Sequence changes in a two-helix minibinder against a Methyltransf_11 domain-containing protein

The target is the Methyltransf_11 domain-containing protein from *Caenorhabditis*, possibly shown here as one domain of the full protein.

Target sequence: MHLDYPNFKDLEILEVSCGQGHSLELIERLHGPTKLLVGCDKVVVNSERNIVYGDAINLPFEDDSFDFVVNVEASHLYSDYPKFFQEVARVLKPGGVFCWMDIRYSFEIFPTQFAAEEAGLNLRRWESCNKEVIEGIKKVSKKYDEKLEKAPFYVKIFKNSLRDTYCAPGTEAYERLRTGKKKYLAAMWIKE

Starting design, a minibinder: RRSIQEEEEEEFLDEAEERAREAQREVRDSGDGDGDGAFTPDTMFDLFVRTATPVVLMDASSEFLSFLDLFFDDLDDDDDD

Predicted structure:
Amino acid sequence: MHLDYPNFKDLEILEVSCGQGHSLELIERLHGPTKLLVGCDKVVVNSERNIVYGDAINLPFEDDSFDFVVNVEASHLYSDYPKFFQEVARVLKPGGVFCWMDIRYSFEIFPTQFAAEEAGLNLRRWESCNKEVIEGIKKVSKKYDEKLEKAPFYVKIFKNSLRDTYCAPGTEAYERLRTGKKKYLAAMWIKE
Amino acid sequence: RRSIQEEEEEEFLDEAEERAREAQREVRDSGDGDGDGAFTPDTMFDLFVRTATPVVLMDASSEFLSFLDLFFDDLDDDDDD
Repeated sequence: MHLDYPNFKDLEILEVSCGQGHSLELIERLHGPTKLLVGCDKVVVNSERNIVYGDAINLPFEDDSFDFVVNVEASHLYSDYPKFFQEVARVLKPGGVFCWMDIRYSFEIFPTQFAAEEAGLNLRRWESCNKEVIEGIKKVSKKYDEKLEKAPFYVKIFKNSLRDTYCAPGTEAYERLRTGKKKYLAAMWIKE
Repeated sequence: RRSIQEEEEEEFLDEAEERAREAQREVRDSGDGDGDGAFTPDTMFDLFVRTATPVVLMDASSEFLSFLDLFFDDLDDDDDD
């Protein structure tokens, strides 16, 4: 049986703040060729992928260029995220889709949605991913805690700092997610 | 020889791919055989959400894994005696 994904070969796809391009690699593994698959980042660390230099608040692409724009876990770091949403809206084709996932304090939700709406993006999906992320954090933390318990003493003196880096149960970062003060959110907007 | 970080990141990406393929099968199986299962904005988002959690976890693990590579690359089991 041959699996075929209609429409992927016709898609022009951008990932903003793509880092080393892991998501680009995943898209290629899953779907094979698209019409265009490009990433941009302010730091281009992997020249072997289709990654160009780009500032999220001044994207180096023309208006109406992409069917699909993706941004994962980066926009909370931008200096002007309202301008980011304007740039996403600009580079999307009419009818184009913006998929976004990021971490936000609960009080930041409405300002984020408002900025995207002001940019001309129409919200279609908004979901909390905390339950799934917390479950994954627990599994990962169990694995990494075991590695730390077997580590030499000179690694163990950094135990608390290291547990913060992977958001282990008992850290403040974990409690913020568990209580809902901070949320991993996923959203989809459509440009009319 | 791949580093600790590279090996762990491959595991996260393998999980993301597995989730994505499961989601793709569910979209196809929910069609009624007349061309349904075409990629739509909603099915693209569902795929994105299913794959994004392993990617988020990979990114959250990055600092820890880089630390492990630094120490295990640079240190032998030296003791003082």

Both the structures and the effects of the mutations described here are computed from models of the interface; none has been measured in an experiment.

The first mutant carries D42Q + F48N, both in the binder's second helix. In the starting design, D42 forms salt bridges with the target's R124 and R125, while F48 sits against V70, V72, C99, W100 and M101 on the target's strands. According to the structural model, D42Q + F48N sharply decreases binding to the target, and the starting design remains the working design. Q42 keeps only a faint contact with R125, and N48 only one with M101. A small polar amide probably cannot replace an aromatic ring among these largely nonpolar residues, although the loss of charge at position 42 is not separated from it.

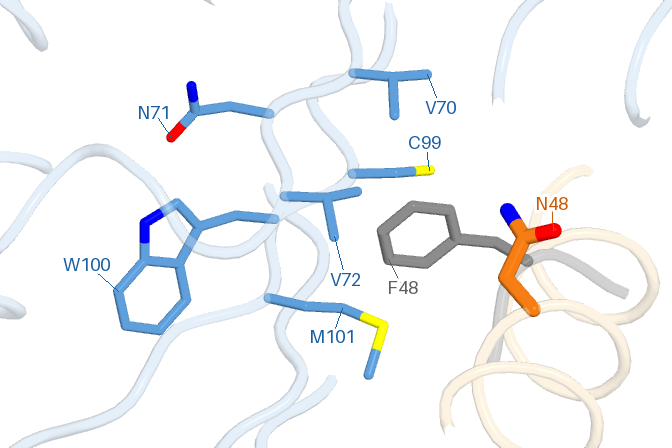
Close-up of F48N with the target's V70, V72, C99, W100 and M101 in blue, the old side chain in gray and the new one in orange. The close-ups each come from a single predicted structure, whose polar contacts are dashed; the text goes by what most predictions agree on, which may be fewer bonds.

The next mutant combines E10Q, in the first helix, with F67V, in the second. E10 lies loosely near the target's R29, and F67 rests against F158 and L162. E10Q + F67V is likely a wash by prediction, and it is not carried forward. Q10 has no lasting contact, and V67 keeps L162 but loses F158. The smaller side chain presumably still offers enough nonpolar surface at what seems to be an undemanding position.

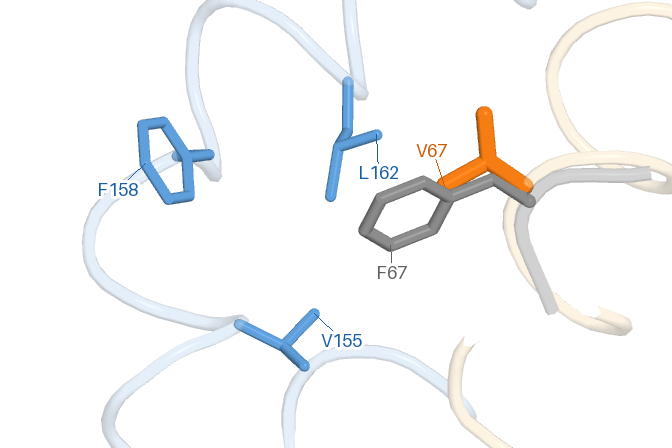
Close-up of F67V beside the target's V155, F158 and L162.

E11D + E17L changes two acids of the first helix. E11 forms a salt bridge with the target's K143; E17 forms one with R29 and also lies against R29 and L30. Following E11D + E17L, this binder is predicted to bind the target about as strongly as before, so the working design stands. The shorter D11 scarcely reaches K143, whereas L17 touches L26, R29 and L30. Nonpolar contact gained by the leucine may offset the charge pairing that is lost.

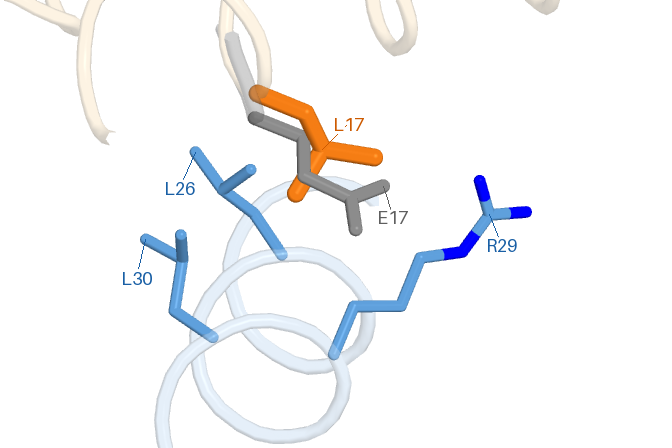
Close-up of E17L beside the target's L26, R29 and L30.

In F12L + F67Y, the first mutation replaces a phenylalanine that touches the target's V140, and the second returns to F67 and its neighbors F158 and L162. Provided F12L + F67Y is present, the binder's hold on the target is expected to loosen, and the pair is dropped. L12 has no steady contact with the target, and Y67 retains only L162. Since F67V also gives up F158 without a predicted penalty, the lost contact at position 12 or the added hydroxyl at 67 is a likelier cause, but the pair does not distinguish them.

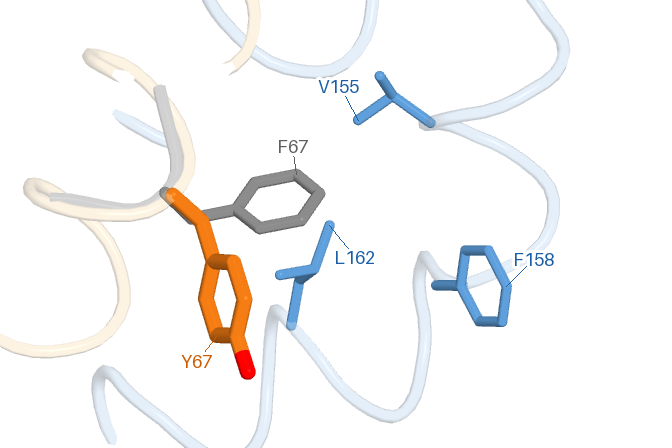
Close-up of F67Y beside the target's V155, F158 and L162.

M44L + T53I affects two positions in the second helix. M44 lies against the target's F68, and T53 against E132 and V133. The likely effect of M44L + T53I is that binding gets stronger, as a prediction, and both mutations enter the working design. L44 touches F8 as well as F68, while I53 keeps E132 but not V133. Greater nonpolar surface at position 53 may contribute, though neither mutation is tested alone.

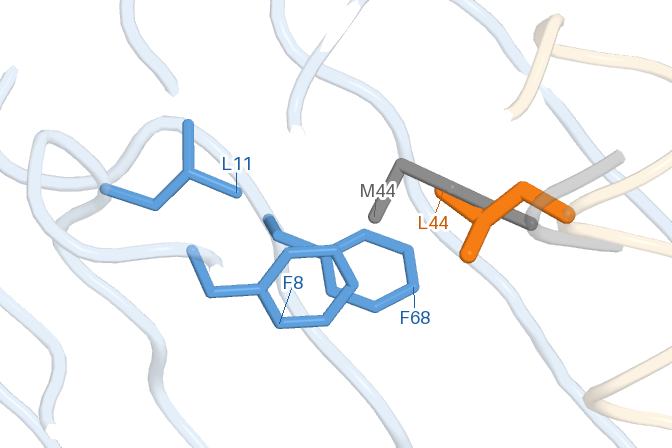
Close-up of M44L beside the target's F8, L11 and F68.

R21H + V55M follows. R21, in the first helix, makes slight contact with the target's L30, and V55, in the second, makes slight contact with S23 and V72. According to the structural model, R21H + V55M leaves binding to the target essentially unaffected, and the working design is retained. H21 remains at the margin of L30, while M55 reaches H22, S23 and L26. The contacts do not explain why this added reach brings no predicted gain.

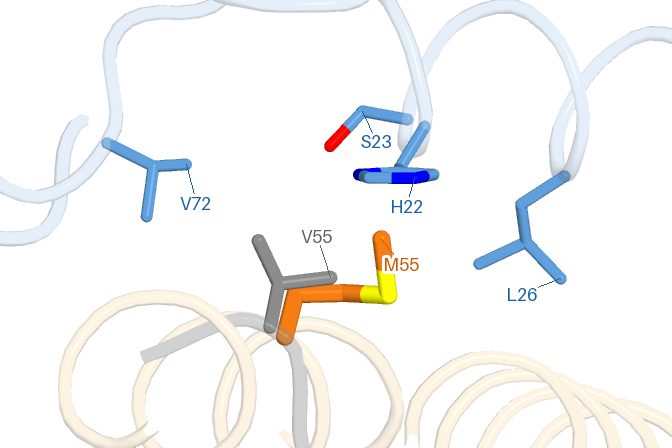
Close-up of V55M beside the target's H22, S23, L26 and V72.

F45Y + D77G joins a central position to a peripheral one. F45 lies against the target's R125, E127, A186, A187 and M188; D77 has no steady contact. F45Y + D77G is likely a wash in the predictions, and neither mutation is kept. Y45 preserves the old contacts, adds C99, and hydrogen-bonds to E127 and to the backbone of A186. G77 remains without contact. The cost of removing water from the tyrosine hydroxyl may cancel the benefit of its new hydrogen bonds.

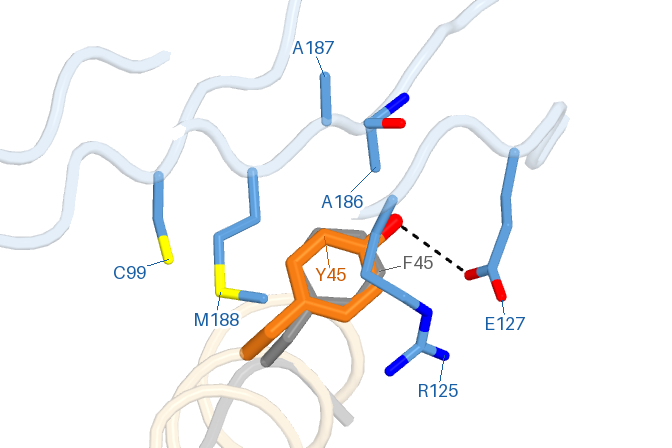
Close-up of F45Y beside the target's C99, R125, E127, A186, A187 and M188.

I53N + L68F revisits position 53, where the isoleucine now touches the target's E132, and alters L68, which has marginal contact with K147. Following I53N + L68F, this binder is predicted to bind the target far more weakly, and the working design keeps I53 and L68. N53 hydrogen-bonds to the backbone of E132, and F68 covers K147 and A151. Replacing a nonpolar side chain with a polar amide at position 53 is a plausible cause, but L68F cannot be excluded.

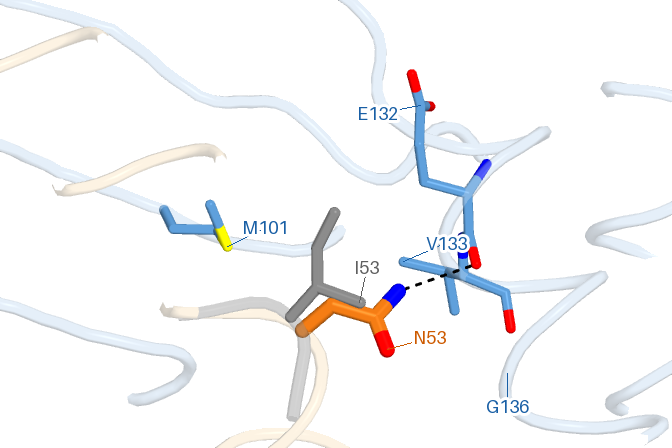
Close-up of I53N beside the target's M101, E132, V133 and G136.

A20G + A60I changes one alanine in each helix. A20 sits against the target's L30, and A60 grazes T165 and Y166. Provided A20G + A60I is present, the binder's hold on the target is predicted to tighten, and both mutations join the working design. G20 nearly loses L30, whereas I60 contacts I137, Y166 and Y184. The larger nonpolar side chain at position 60 probably helps, although the pair leaves the share of each mutation unresolved.

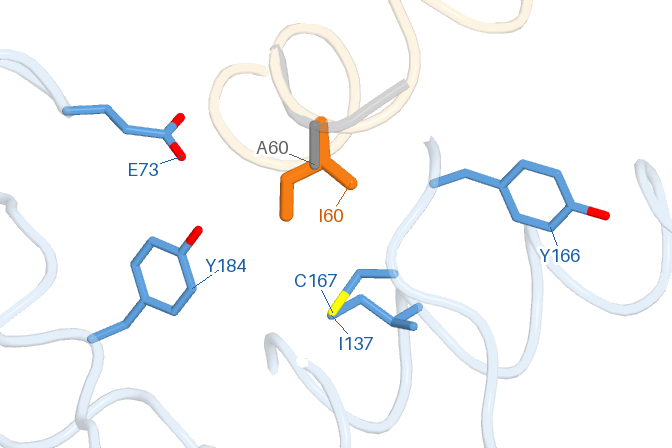
Close-up of A60I beside the target's E73, I137, Y166, C167 and Y184.

In V55L + L75E, V55 makes light contact with the target's S23 and L26, and L75, near the end of the second helix, has no steady contact. The likely effect of V55L + L75E is that binding gets neither stronger nor weaker in the model, and the working design is unchanged. L55 settles against S23, and E75 still finds no partner. As with V55M, extra side-chain bulk at position 55 appears to add little.

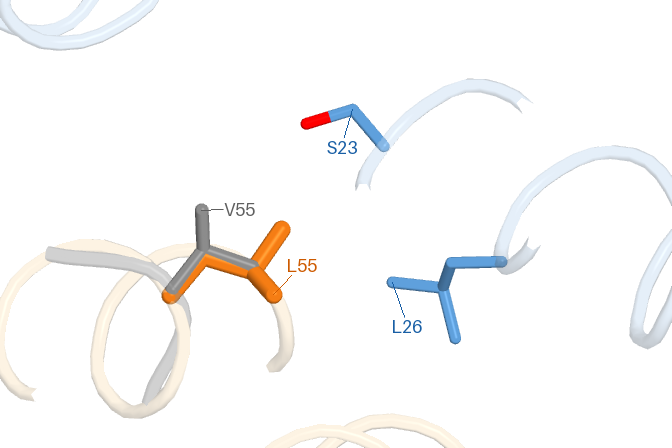
Close-up of V55L beside the target's S23 and L26.

G33M + P41L changes a loop glycine without target contact and a proline at the start of the second helix, where P41 touches the target's V97 and M188. According to the structural model, G33M + P41L leaves binding to the target about where it was, and the pair is set aside. M33 gains contact with Y5, while L41 shifts to R124. One nonpolar contact may simply be traded for another.

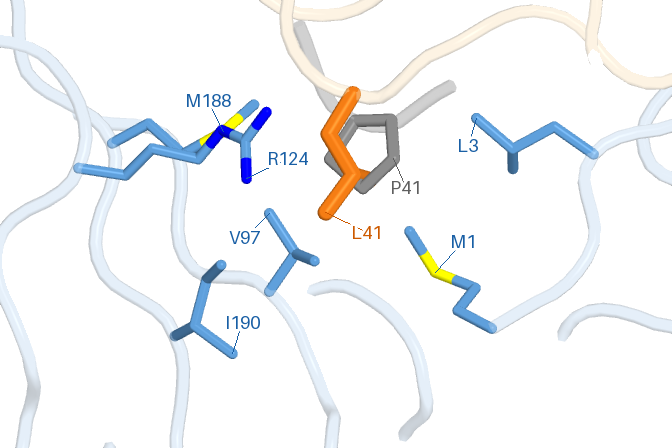
Close-up of P41L beside the target's M1, L3, V97, R124, M188 and I190.

F39M + D59H pairs a loop residue with one in the second helix. F39 lies loosely near the target's L3, P6 and F8, and D59 places a negative charge close to E73. F39M + D59H is predicted to be roughly a wash, and the working design stays as it is. M39 touches Y5, and H59 lies against E73. Removing the like-charge approach at position 59 might be expected to help, but the contacts do not show why no gain appears.

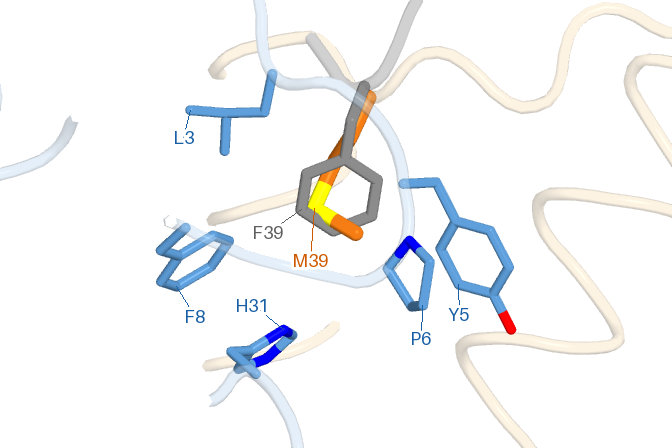
Close-up of F39M beside the target's L3, Y5, P6, F8 and H31.

D42Y + F45Y replaces neighboring residues at the target's strands. D42 bonds to R124 and R125 through its charge, and its own backbone hydrogen-bonds to R125; F45 covers R125, E127, A186, A187 and M188. Following D42Y + F45Y, this binder is predicted to bind the target about as strongly as before, and neither change is adopted. Y42 lies against R124, R125 and M188, and Y45 repeats the contacts and hydrogen bonds of the earlier F45Y mutant. Aromatic contact at position 42 may compensate for the lost salt bridges.

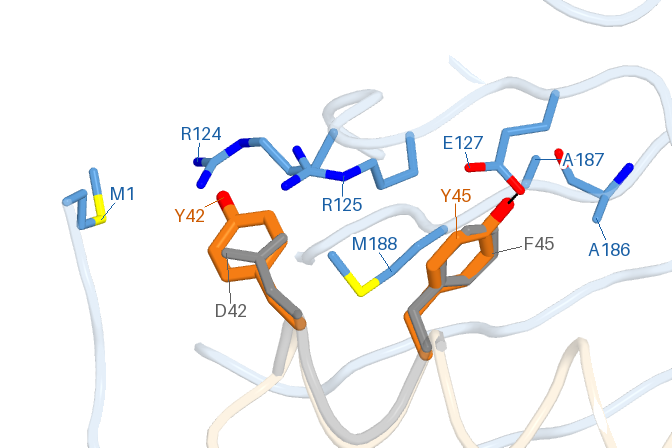
Close-up of F45Y and D42Y beside the target's M1, R124, R125, E127, A186, A187 and M188.

F39M + L75E brings together two mutations already seen in other pairs. F39 again has only loose contact with the target's L3, P6 and F8, and L75 has none that lasts. Provided F39M + L75E is present, the binder's hold on the target is expected to stay about the same, and the working design is kept. M39 touches L3, Y5 and H31 and shares a backbone hydrogen bond with L3, while E75 hydrogen-bonds to Y154. These gains may lie too far toward the edge to matter much.

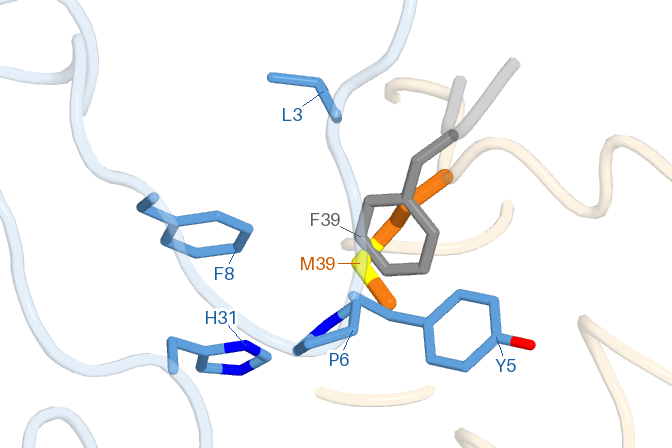
Close-up of F39M beside the target's L3, Y5, P6, F8 and H31.

F39M + F71V keeps the loop mutation and changes F71, which touches the target's V155 from the second helix. The likely effect of F39M + F71V is that binding becomes neither appreciably stronger nor weaker, as predicted, and the pair is not retained. M39 now meets F8, and V71 has no steady contact. The aromatic ring at position 71 therefore seems to contribute little.

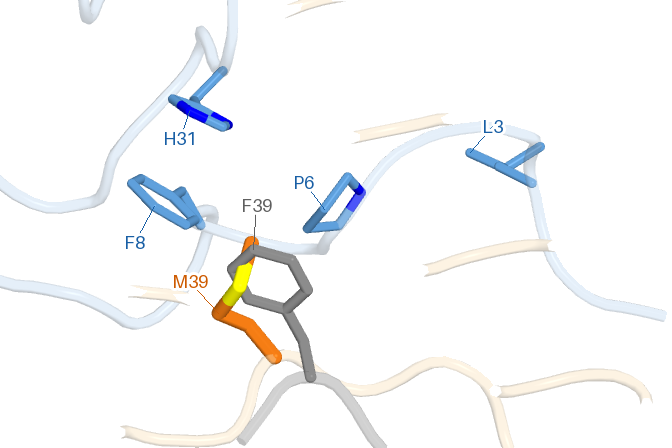
Close-up of F39M beside the target's L3, P6, F8 and H31.

F71V + L75E alters two residues near the end of the second helix: F71, against the target's V155, and L75, without steady contact. According to the structural model, F71V + L75E leaves binding to the target nearly unaffected, and neither mutation is carried forward. V71 keeps V155 this time, and E75 only skims P152. The small change in contact is consistent with a tolerant edge of the interface.

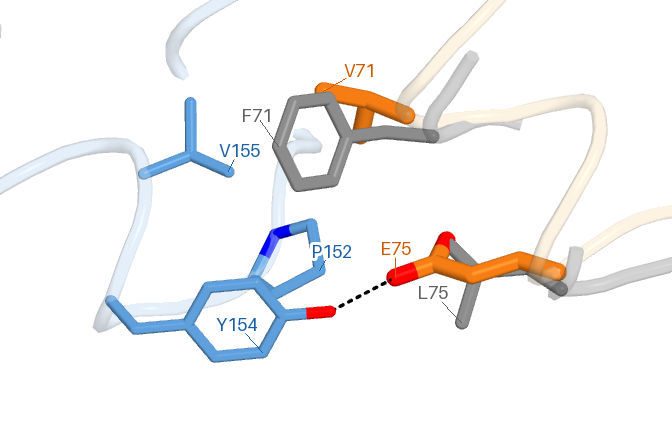
Close-up of F71V and L75E beside the target's P152, Y154 and V155.

The best design overall is thus the starting design with M44L, T53I, A20G and A60I, and it is predicted to bind more strongly than the start.

Final design: RRSIQEEEEEEFLDEAEERGREAQREVRDSGDGDGDGAFTPDTLFDLFVRTAIPVVLMDISSEFLSFLDLFFDDLDDDDDD

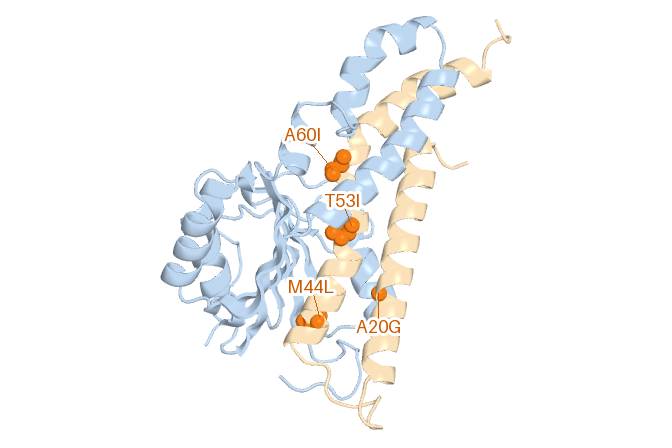
The whole final complex, with the target in pale blue, the binder in pale orange and the side chains that differ from the start as orange spheres.

Taken together, the predictions favor a binder whose second helix presents nonpolar side chains to the target's strands and adjoining helices. F48 is best kept as a large aromatic among V70, V72, C99, W100 and M101, and position 45 accepts either phenylalanine or tyrosine. Isoleucine is favored at positions 53 and 60 and leucine at 44, though each arrived with a partner mutation. Small polar amides at 48 and 53 are best avoided, with the same reservation. Acids suit the target's basic R29, R124, R125 and K143, but not every salt bridge appears essential: E17L and D42Y are tolerated in their pairs, with nonpolar or aromatic contact in place of charge. F12 is prudently retained, and tyrosine at 67 avoided, because their joint replacement is unfavorable, while valine at 67 is tolerated. Positions 39, 55, 71 and 75 accept the changes tried, so they offer freedom more than predicted gains in affinity.